The binder covered a largely helical surface of SixA, a phosphohistidine phosphatase from Spirochaeta thermophila. Alanines and other nonpolar side chains formed the middle of this surface, with charged residues and short stretches of loop around it.

Target sequence: MKRILLCRHAKAEKARPGVDDRERVLEDRGVQDAARVATLLAEEPVERVYASSAPRAAETARLLFPGREVEYVDALYPGSGEGYLRFIQGLPDEYGYVALVGHNPAMEECVRFLVGREVVLKTSWCALVVCEVEGWRECDGKRKGRLAWVAMPEGLRGSADGG

Starting design, a helical minibinder of 89 residues: MSLREVRRILRRVLRKRMRKIRRESRREIRKRRRGLGRKALRKAFRKQRRISKKFEKIFLKRVMARVKRYVREEGMSPEEALKLVLRSL

The two are predicted to dock like this:
């Protein structure tokens, strides 16, 4: 059984003249929203944290998982749903629970491939997907994973409170 | 007003905001974690407090970096930079 938190980066400042899109940084509201989500995730036994190397995703990962080592992955910016899926399929099988912080639309596409339906991910939202597989390579979207819950600044939204 | 005073004021403001965020999160944990005993809840809340303190440091560092940039690159006084940052918090 494999578990992955699929997280969209927190709210970043809007595009400005003279600021490269890749280099946009988080807004203060985004930092505060990430704090709310981080406190909801505090007890999750995440073993590894991966993030896009774009500053807004890298900073979100550090905020969501404070004190954790974050591995930065250039290929996740801007990324694609297929690219995110290939990255997940290449993960070391010794880890059963990981987090990935990246960008839309790639993140929503990746969740859709894994669970078989559209799932909205606003900034700072983290979806927990559970795949009943032995290895990450089997997380290919053919056997659909389960969306367990979504952590949002407002709280947790589960598919079932008991589940 | 010095940058040291600005930092002190910002730390106080950010600490108050983190306390509010922590209160909201504790309500959600009680709602979602029905059946936890009193000791288990205290353990969860201590972990949230540690996370909140780490977050306060990160947030303060970010906001102070912005204040310093306003002073050095845009010619603001520390007091002007503080007022501008406080409006965005």
């Amino acid at each position: 059984m494999k578990r992955i938190l699929l997280c969209r980066h927190a709210k970043a400042e809007k595009a400005r003249p003279g600021v490269d899109d890749r280099e946009r940084v988080l807004e203060d509201r985004g930092v505060q929203d990430a704090a709310r989500v981080a406190t909801l995730l505090a007890e999750e036994p995440v073993e590894r944290v991966y993030a896009s190397s774009a500053p807004r995703a890298a900073e979100t990962a550090r905020l969501l998982f404070p004190g954790r080592e974050v591995e930065y992955v250039d290929a996740l910016y801007p990324g694609s749903g297929e690219g995110y899926l290939r990255f997940i399929q290449g993960l070391p099988d010794e880890y059963g629970y990981v987090a990935l912080v990246g960008h839309n639309p790639a993140m929503e596409e990746c969740v859709r491939f894994l669970v078989g339906r559209e799932v909205v991910l606003k900034t700072s939202w983290c979806a927990l997907v559970v795949c009943e597989v032995e290895g990450w390579r089997e997380c290919d979207g053919k056997r659909k994973g389960r969306l367990a819950w979504v952590a949002m600044p407002e709280g947790l939204r589960g598919s079932a409170d008991g589940g | 007003m010095s940058l040291r005073e600005v930092r002190r004021i910002l730390r106080r403001v950010l600490r108050k905001r983190m306390r509010k965020i922590r209160r909201e999160s504790r309500r959600e944990i009680r709602k979602r974690r029905r059946g936890l005993g009193r000791k288990a809840l205290r353990k969860a809340f201590r972990k949230q407090r540690r996370i909140s303190k780490k977050f306060e440091k990160i947030f303060l560092k970010r906001v102070m970096a912005r204040v310093k940039r306003y002073v050095r690159e845009e010619g603001m006084s520390p007091e002007e930079a503080l007022k501008l940052v406080l409006r965005s918090l």

Every structure and binding outcome described here was computed, and none was measured. Each variant made one substitution in the template, meaning the best design up to that point.

## Variant 1: R62T

Binder R62, in helix 2, hydrogen-bonded to the backbone of target L26 and lay against V31. With threonine in its place, predicted affinity was far lower, and the template was kept. The complex could not be modelled with confidence. Threonine was probably too short to reach the target, and it also lacked a positive charge for the acidic surroundings.

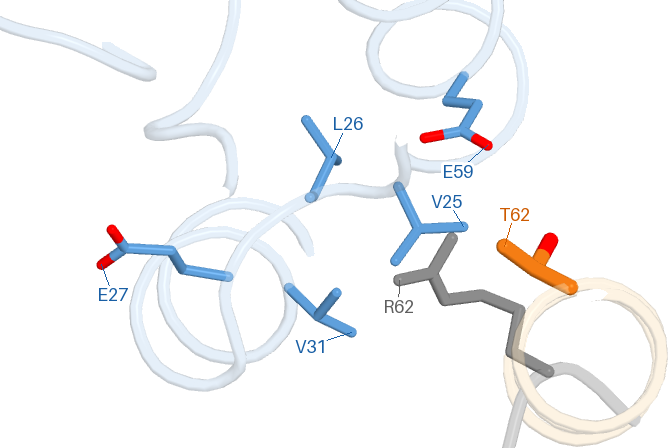
R62T near target L26, V31 and E59, with the old side chain in gray, the new one in orange and target residues in blue. Here and below, any dashes link polar atoms that lie close in one sampled model; the text follows the consensus of the predictions, so the two can differ.

## Variant 2: K47L

Leucine replaced binder K47, a helix 2 residue that touched target A42 and hydrogen-bonded to its backbone. The prediction was about the same, so lysine stayed. Leucine kept the A42 contact without the hydrogen bond, suggesting that the bond contributed little.

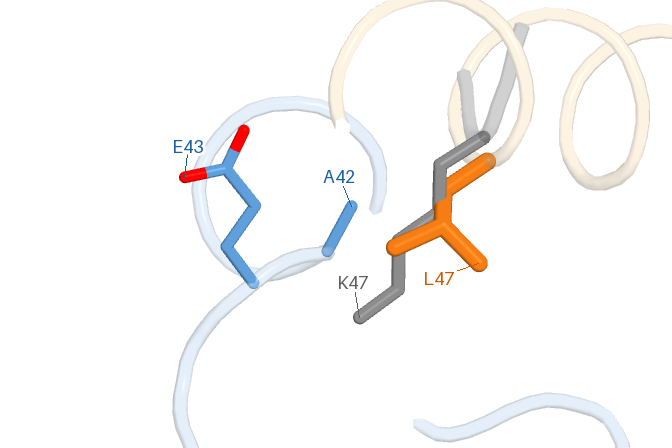
K47L beside target A42 and E43.

## Variant 3: F59M

Binder F59, which rested on target D28, V31 and Q32 from helix 2, became methionine. This variant was a better predicted binder and became the template. Methionine met the same residues, while binder I51 gained contacts with target A38 and T39, and binder M18 and I21 lost theirs with target A35. A flexible side chain in place of the rigid ring may have let helix 2 settle more favorably.

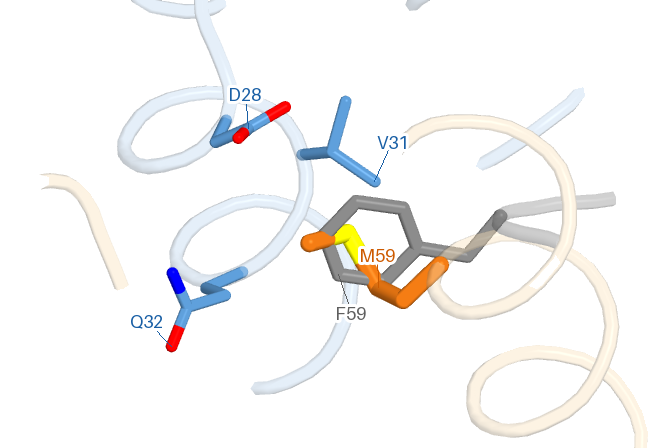
F59M with target D28, V31 and Q32.

## Variant 4: S25V

In helix 1, binder S25 hydrogen-bonded to target T39. Substituting valine left predicted affinity essentially unchanged, and the change was not adopted. Valine lay against target T39 and L40, and binder E24 gained a salt bridge to target R36. These contacts may have offset the lost hydrogen bond.

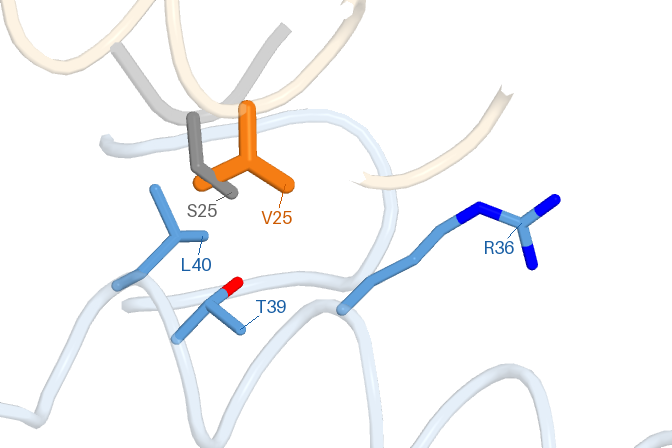
S25V alongside target R36, T39 and L40.

## Variant 5: F55L

Leucine was substituted for binder F55, which reached from helix 2 to target V31, A34, A35, A38 and L63. The variant came out far ahead in the prediction, and F55L joined F59M in the template. Leucine touched target A35, A38, L63 and P66. Binder K47 shifted from target A42 to E43, and binder I51 lost contact with target T39. The smaller, branched side chain probably fitted this shallow nonpolar patch better than the ring had.

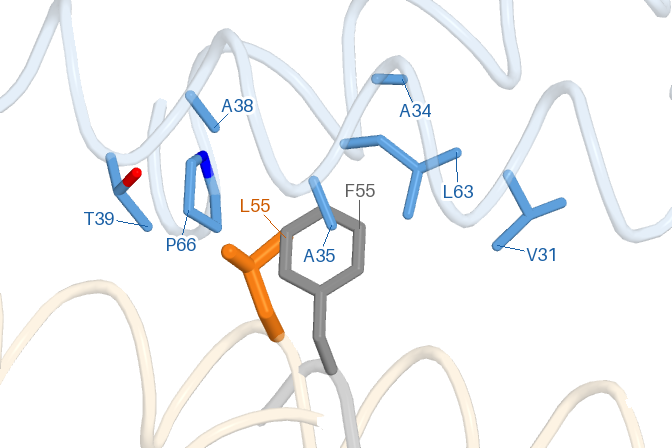
F55L among target V31, A34, A35, A38, L63 and P66.

## Variant 6: I21M

Binder I21, in helix 1, sat against target A35, R36 and T39 and was changed to methionine. Predicted affinity was lower, so isoleucine remained. Methionine kept A35 and R36 but missed T39. New contacts from binder R32 to target E44 and binder Q48 to target A42 did not compensate. Isoleucine's branched shape likely matched the target helix more closely.

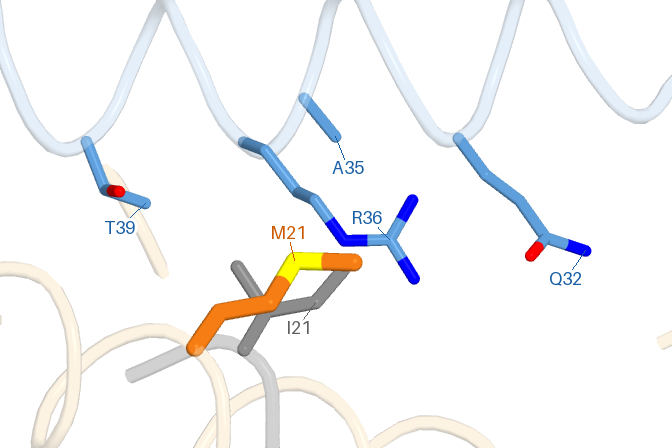
I21M facing target A35, R36 and T39.

## Variant 7: E24R

Arginine reversed the charge of binder E24, the helix 1 residue salt-bridged to target R36. The variant finished about level with the template in the prediction and was set aside. The bridge was gone, and arginine only grazed target E154, so this ion pair appeared dispensable.

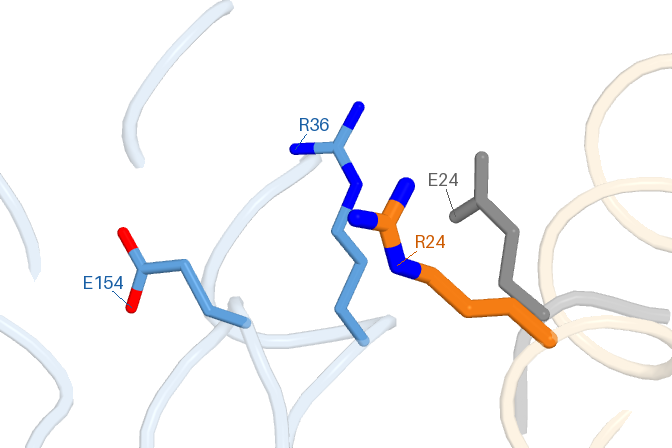
E24R with target R36 and E154.

## Variant 8: I21H

Histidine took the place of binder I21 against target A35, R36 and T39. The result was a far poorer predicted binder, and it was not carried forward. Histidine touched only R36, and binder I51 lost target A38, although contacts formed elsewhere with target A42 and E44. A flat, polar ring was probably a poor replacement for compact nonpolar packing.

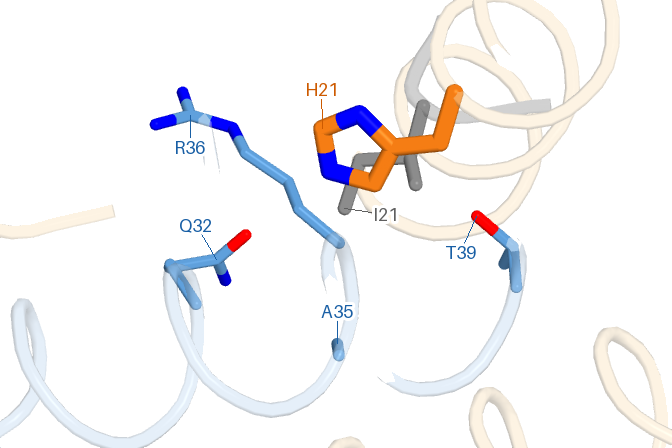
I21H next to target A35, R36 and T39.

## Variant 9: I21R

Binder I21, still in contact with target A35, R36 and T39, was next changed to arginine. This variant fell far behind in the prediction, leaving the template as it was. Arginine lost A35 and T39 and brought its positive charge close to target R36. The binder also lost contacts with target Q32, A38 and G155. Charge repulsion likely added to the cost of poorer packing.

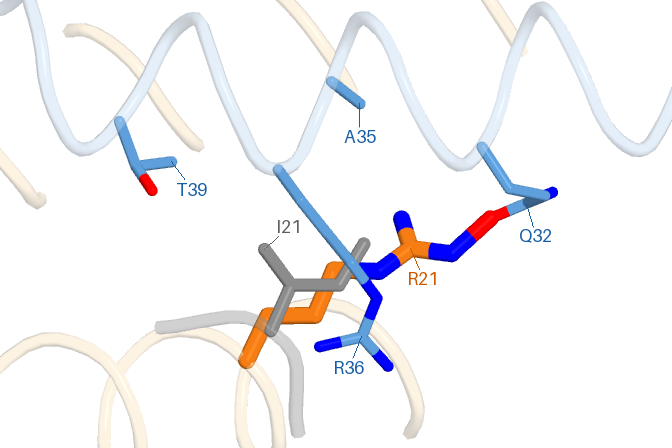
I21R opposite target Q32, A35, R36 and T39.

## Variant 10: R62K

In the current template, binder R62 formed salt bridges to target D28 and E59, hydrogen-bonded to the L26 backbone and touched V31. Lysine gave about the same predicted affinity, and arginine was retained. Lysine preserved the V31 contact and the E59 bridge, while binder K47 and I58 picked up target A42 and L63, respectively. Taken with R62T, this suggested that length and positive charge mattered more than arginine's particular hydrogen bonds.

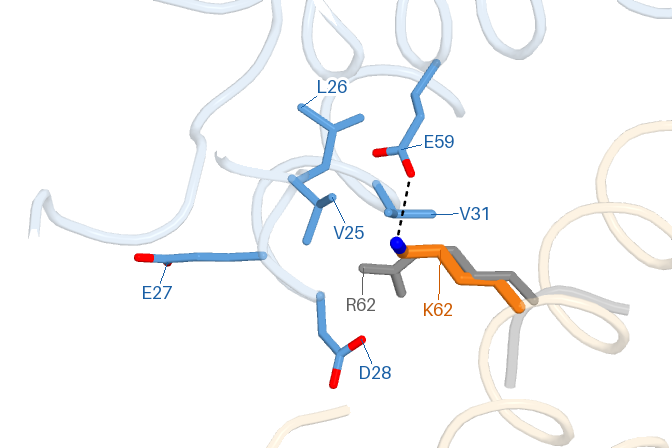
R62K near target L26, D28, V31 and E59.

## Variant 11: K43I

Binder K43, in helix 2, had no consistent contact with the target and was replaced by isoleucine. The prediction hardly moved, and the template stood. Isoleucine found no lasting partner either, as expected for a position outside the interface.

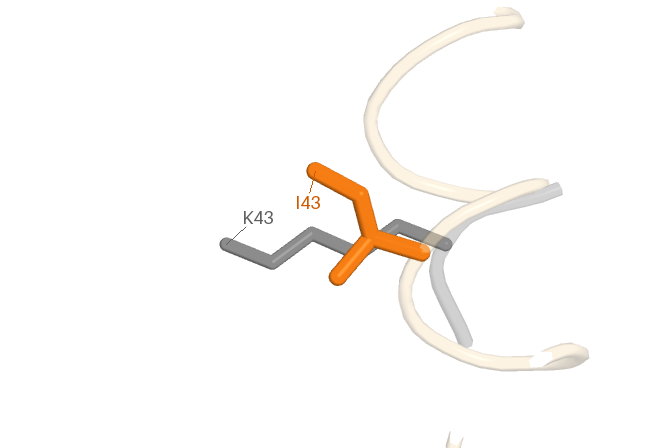
K43I, with no target residue close enough to be drawn.

## Variant 12: M59F

Binder M59, by now touching only target V31, was returned to phenylalanine with L55 in place. The reversion came out behind in the prediction, so methionine stayed. The ring reached target V31, A35 and L63, but binder L55 lost target A38 and binder S88 lost its hydrogen bond to target D28. Its bulk may have disturbed the fit of other residues. Methionine was thus favored with either phenylalanine or leucine at binder position 55.

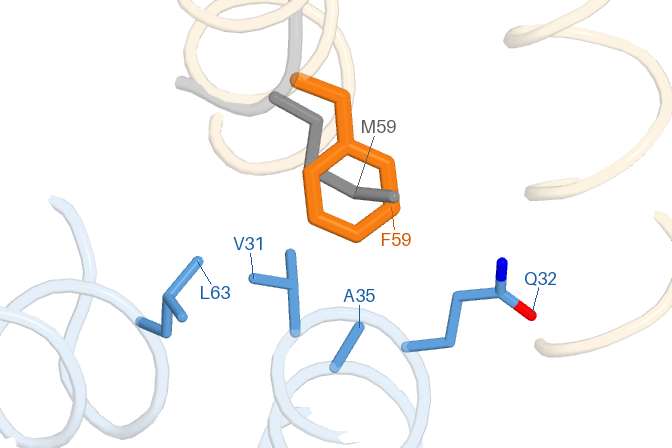
M59F against target V31, A35 and L63.

## Variant 13: I51F

Phenylalanine replaced binder I51, which contacted target A38, A42 and P66 from helix 2. Predicted affinity was much lower, and the substitution was dropped. The ring touched the same residues, and the binder even gained contacts with target E44 and L63, so the contacts did not explain the result. Crowding by the larger side chain was one possibility.

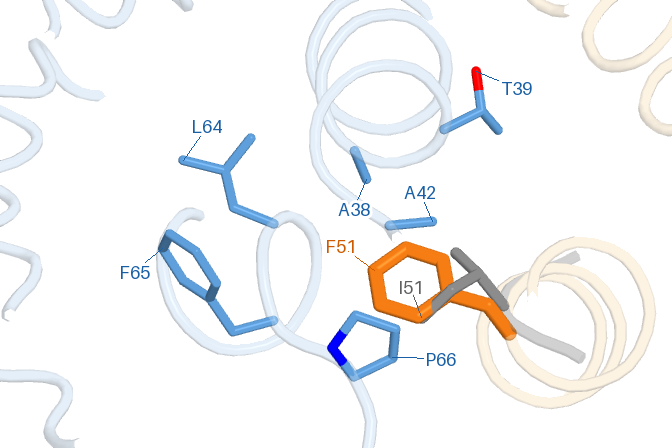
I51F beside target A38, A42 and P66.

## Variant 14: L55W

Binder L55, seated among target A35, A38, L63 and P66, was changed to tryptophan. This made a far poorer predicted binder, and leucine was kept. No reliable arrangement of the complex emerged. Since phenylalanine had also trailed leucine, the patch probably had too little room for an aromatic ring.

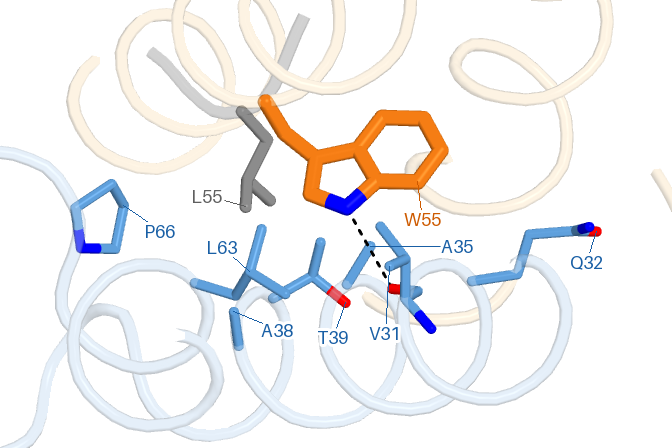
L55W with target A35, A38, L63 and P66.

## Variant 15: K54Q

Binder K54, in helix 2, leaned on target P66. Glutamine there made no appreciable difference to predicted affinity and was not adopted. It touched P66 as lysine had, suggesting that the contact did not need a positive charge.

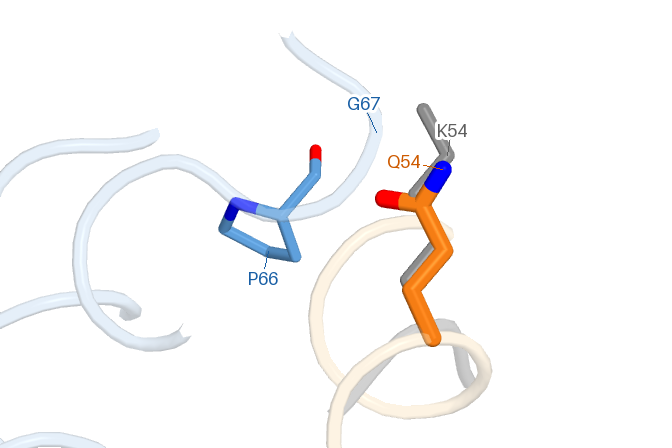
K54Q next to target P66 and G67.

## Variant 16: K54E

Glutamate replaced the same binder lysine beside target P66. The variant was roughly even with the template in the prediction, so lysine remained. The P66 contact persisted, and binder K47 and I58 gained contacts with target A42 and L63, respectively. All three side chains tried here could presumably rest their methylene groups on the proline, whatever their charge.

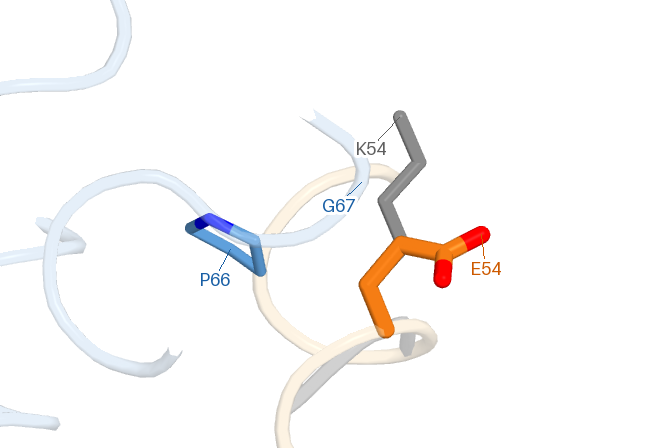
K54E alongside target P66 and G67.

## Variant 17: K43G

Binder K43, which had no stable partner on the target, was changed to glycine. Predicted affinity stayed about the same, and the template was unchanged. Glycine made only glancing contact with target E43. It often weakens a helix, but no such cost was evident in this prediction.

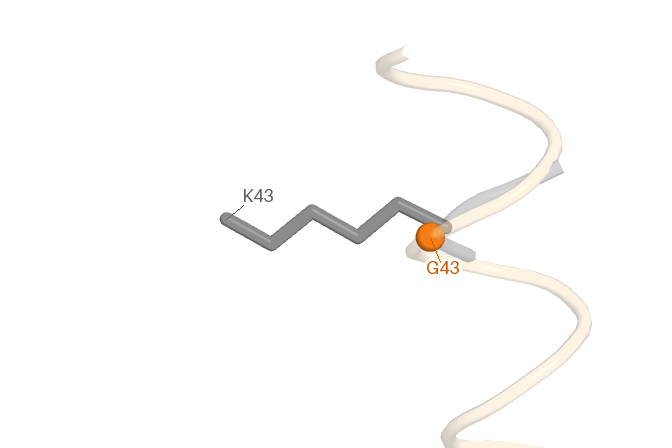
K43G, with no target residue near enough to be shown.

## The best design

The best design carried F55L and F59M. It was a far better predicted binder than the starting design, and its interface was modelled with confidence.

Final sequence: MSLREVRRILRRVLRKRMRKIRRESRREIRKRRRGLGRKALRKAFRKQRRISKKLEKIMLKRVMARVKRYVREEGMSPEEALKLVLRSL

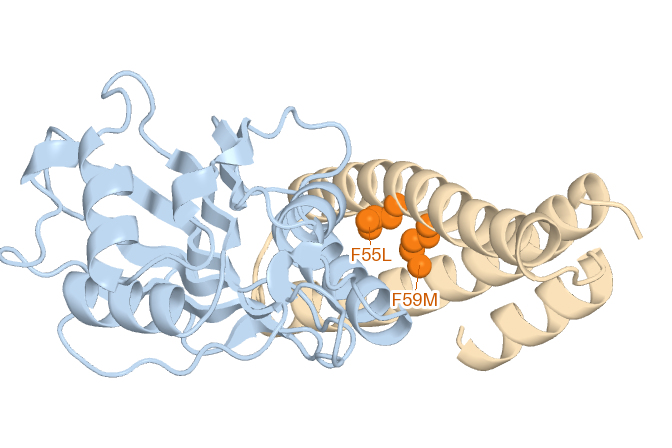
The final complex, with the target in pale blue, the binder in pale orange and the side chains changed by F55L and F59M as orange spheres.

## What this target wants from a binder

The predictions favored medium-sized, nonaromatic hydrophobic side chains along one face of binder helix 2. These were isoleucine at 51 against target A38, A42 and P66, leucine at 55 against target A35, A38, L63 and P66, and methionine at 59 against target V31. Beside this row, binder position 62 was best served by a long, positive side chain reaching target V31 and E59, with arginine and lysine about equal. On binder helix 1, position 21 favored isoleucine, the only residue tried there that spanned target A35, R36 and T39.

Binder positions 24, 25, 43, 47 and 54 tolerated the substitutions tried, one at a time, even where a hydrogen bond or salt bridge was lost. The predictions argued against aromatic rings at binder positions 51, 55 and 59, even when a ring touched more of the target. They also disfavored a short, neutral residue at binder position 62, and methionine or, more strongly, a polar or positive residue at binder position 21, next to target R36.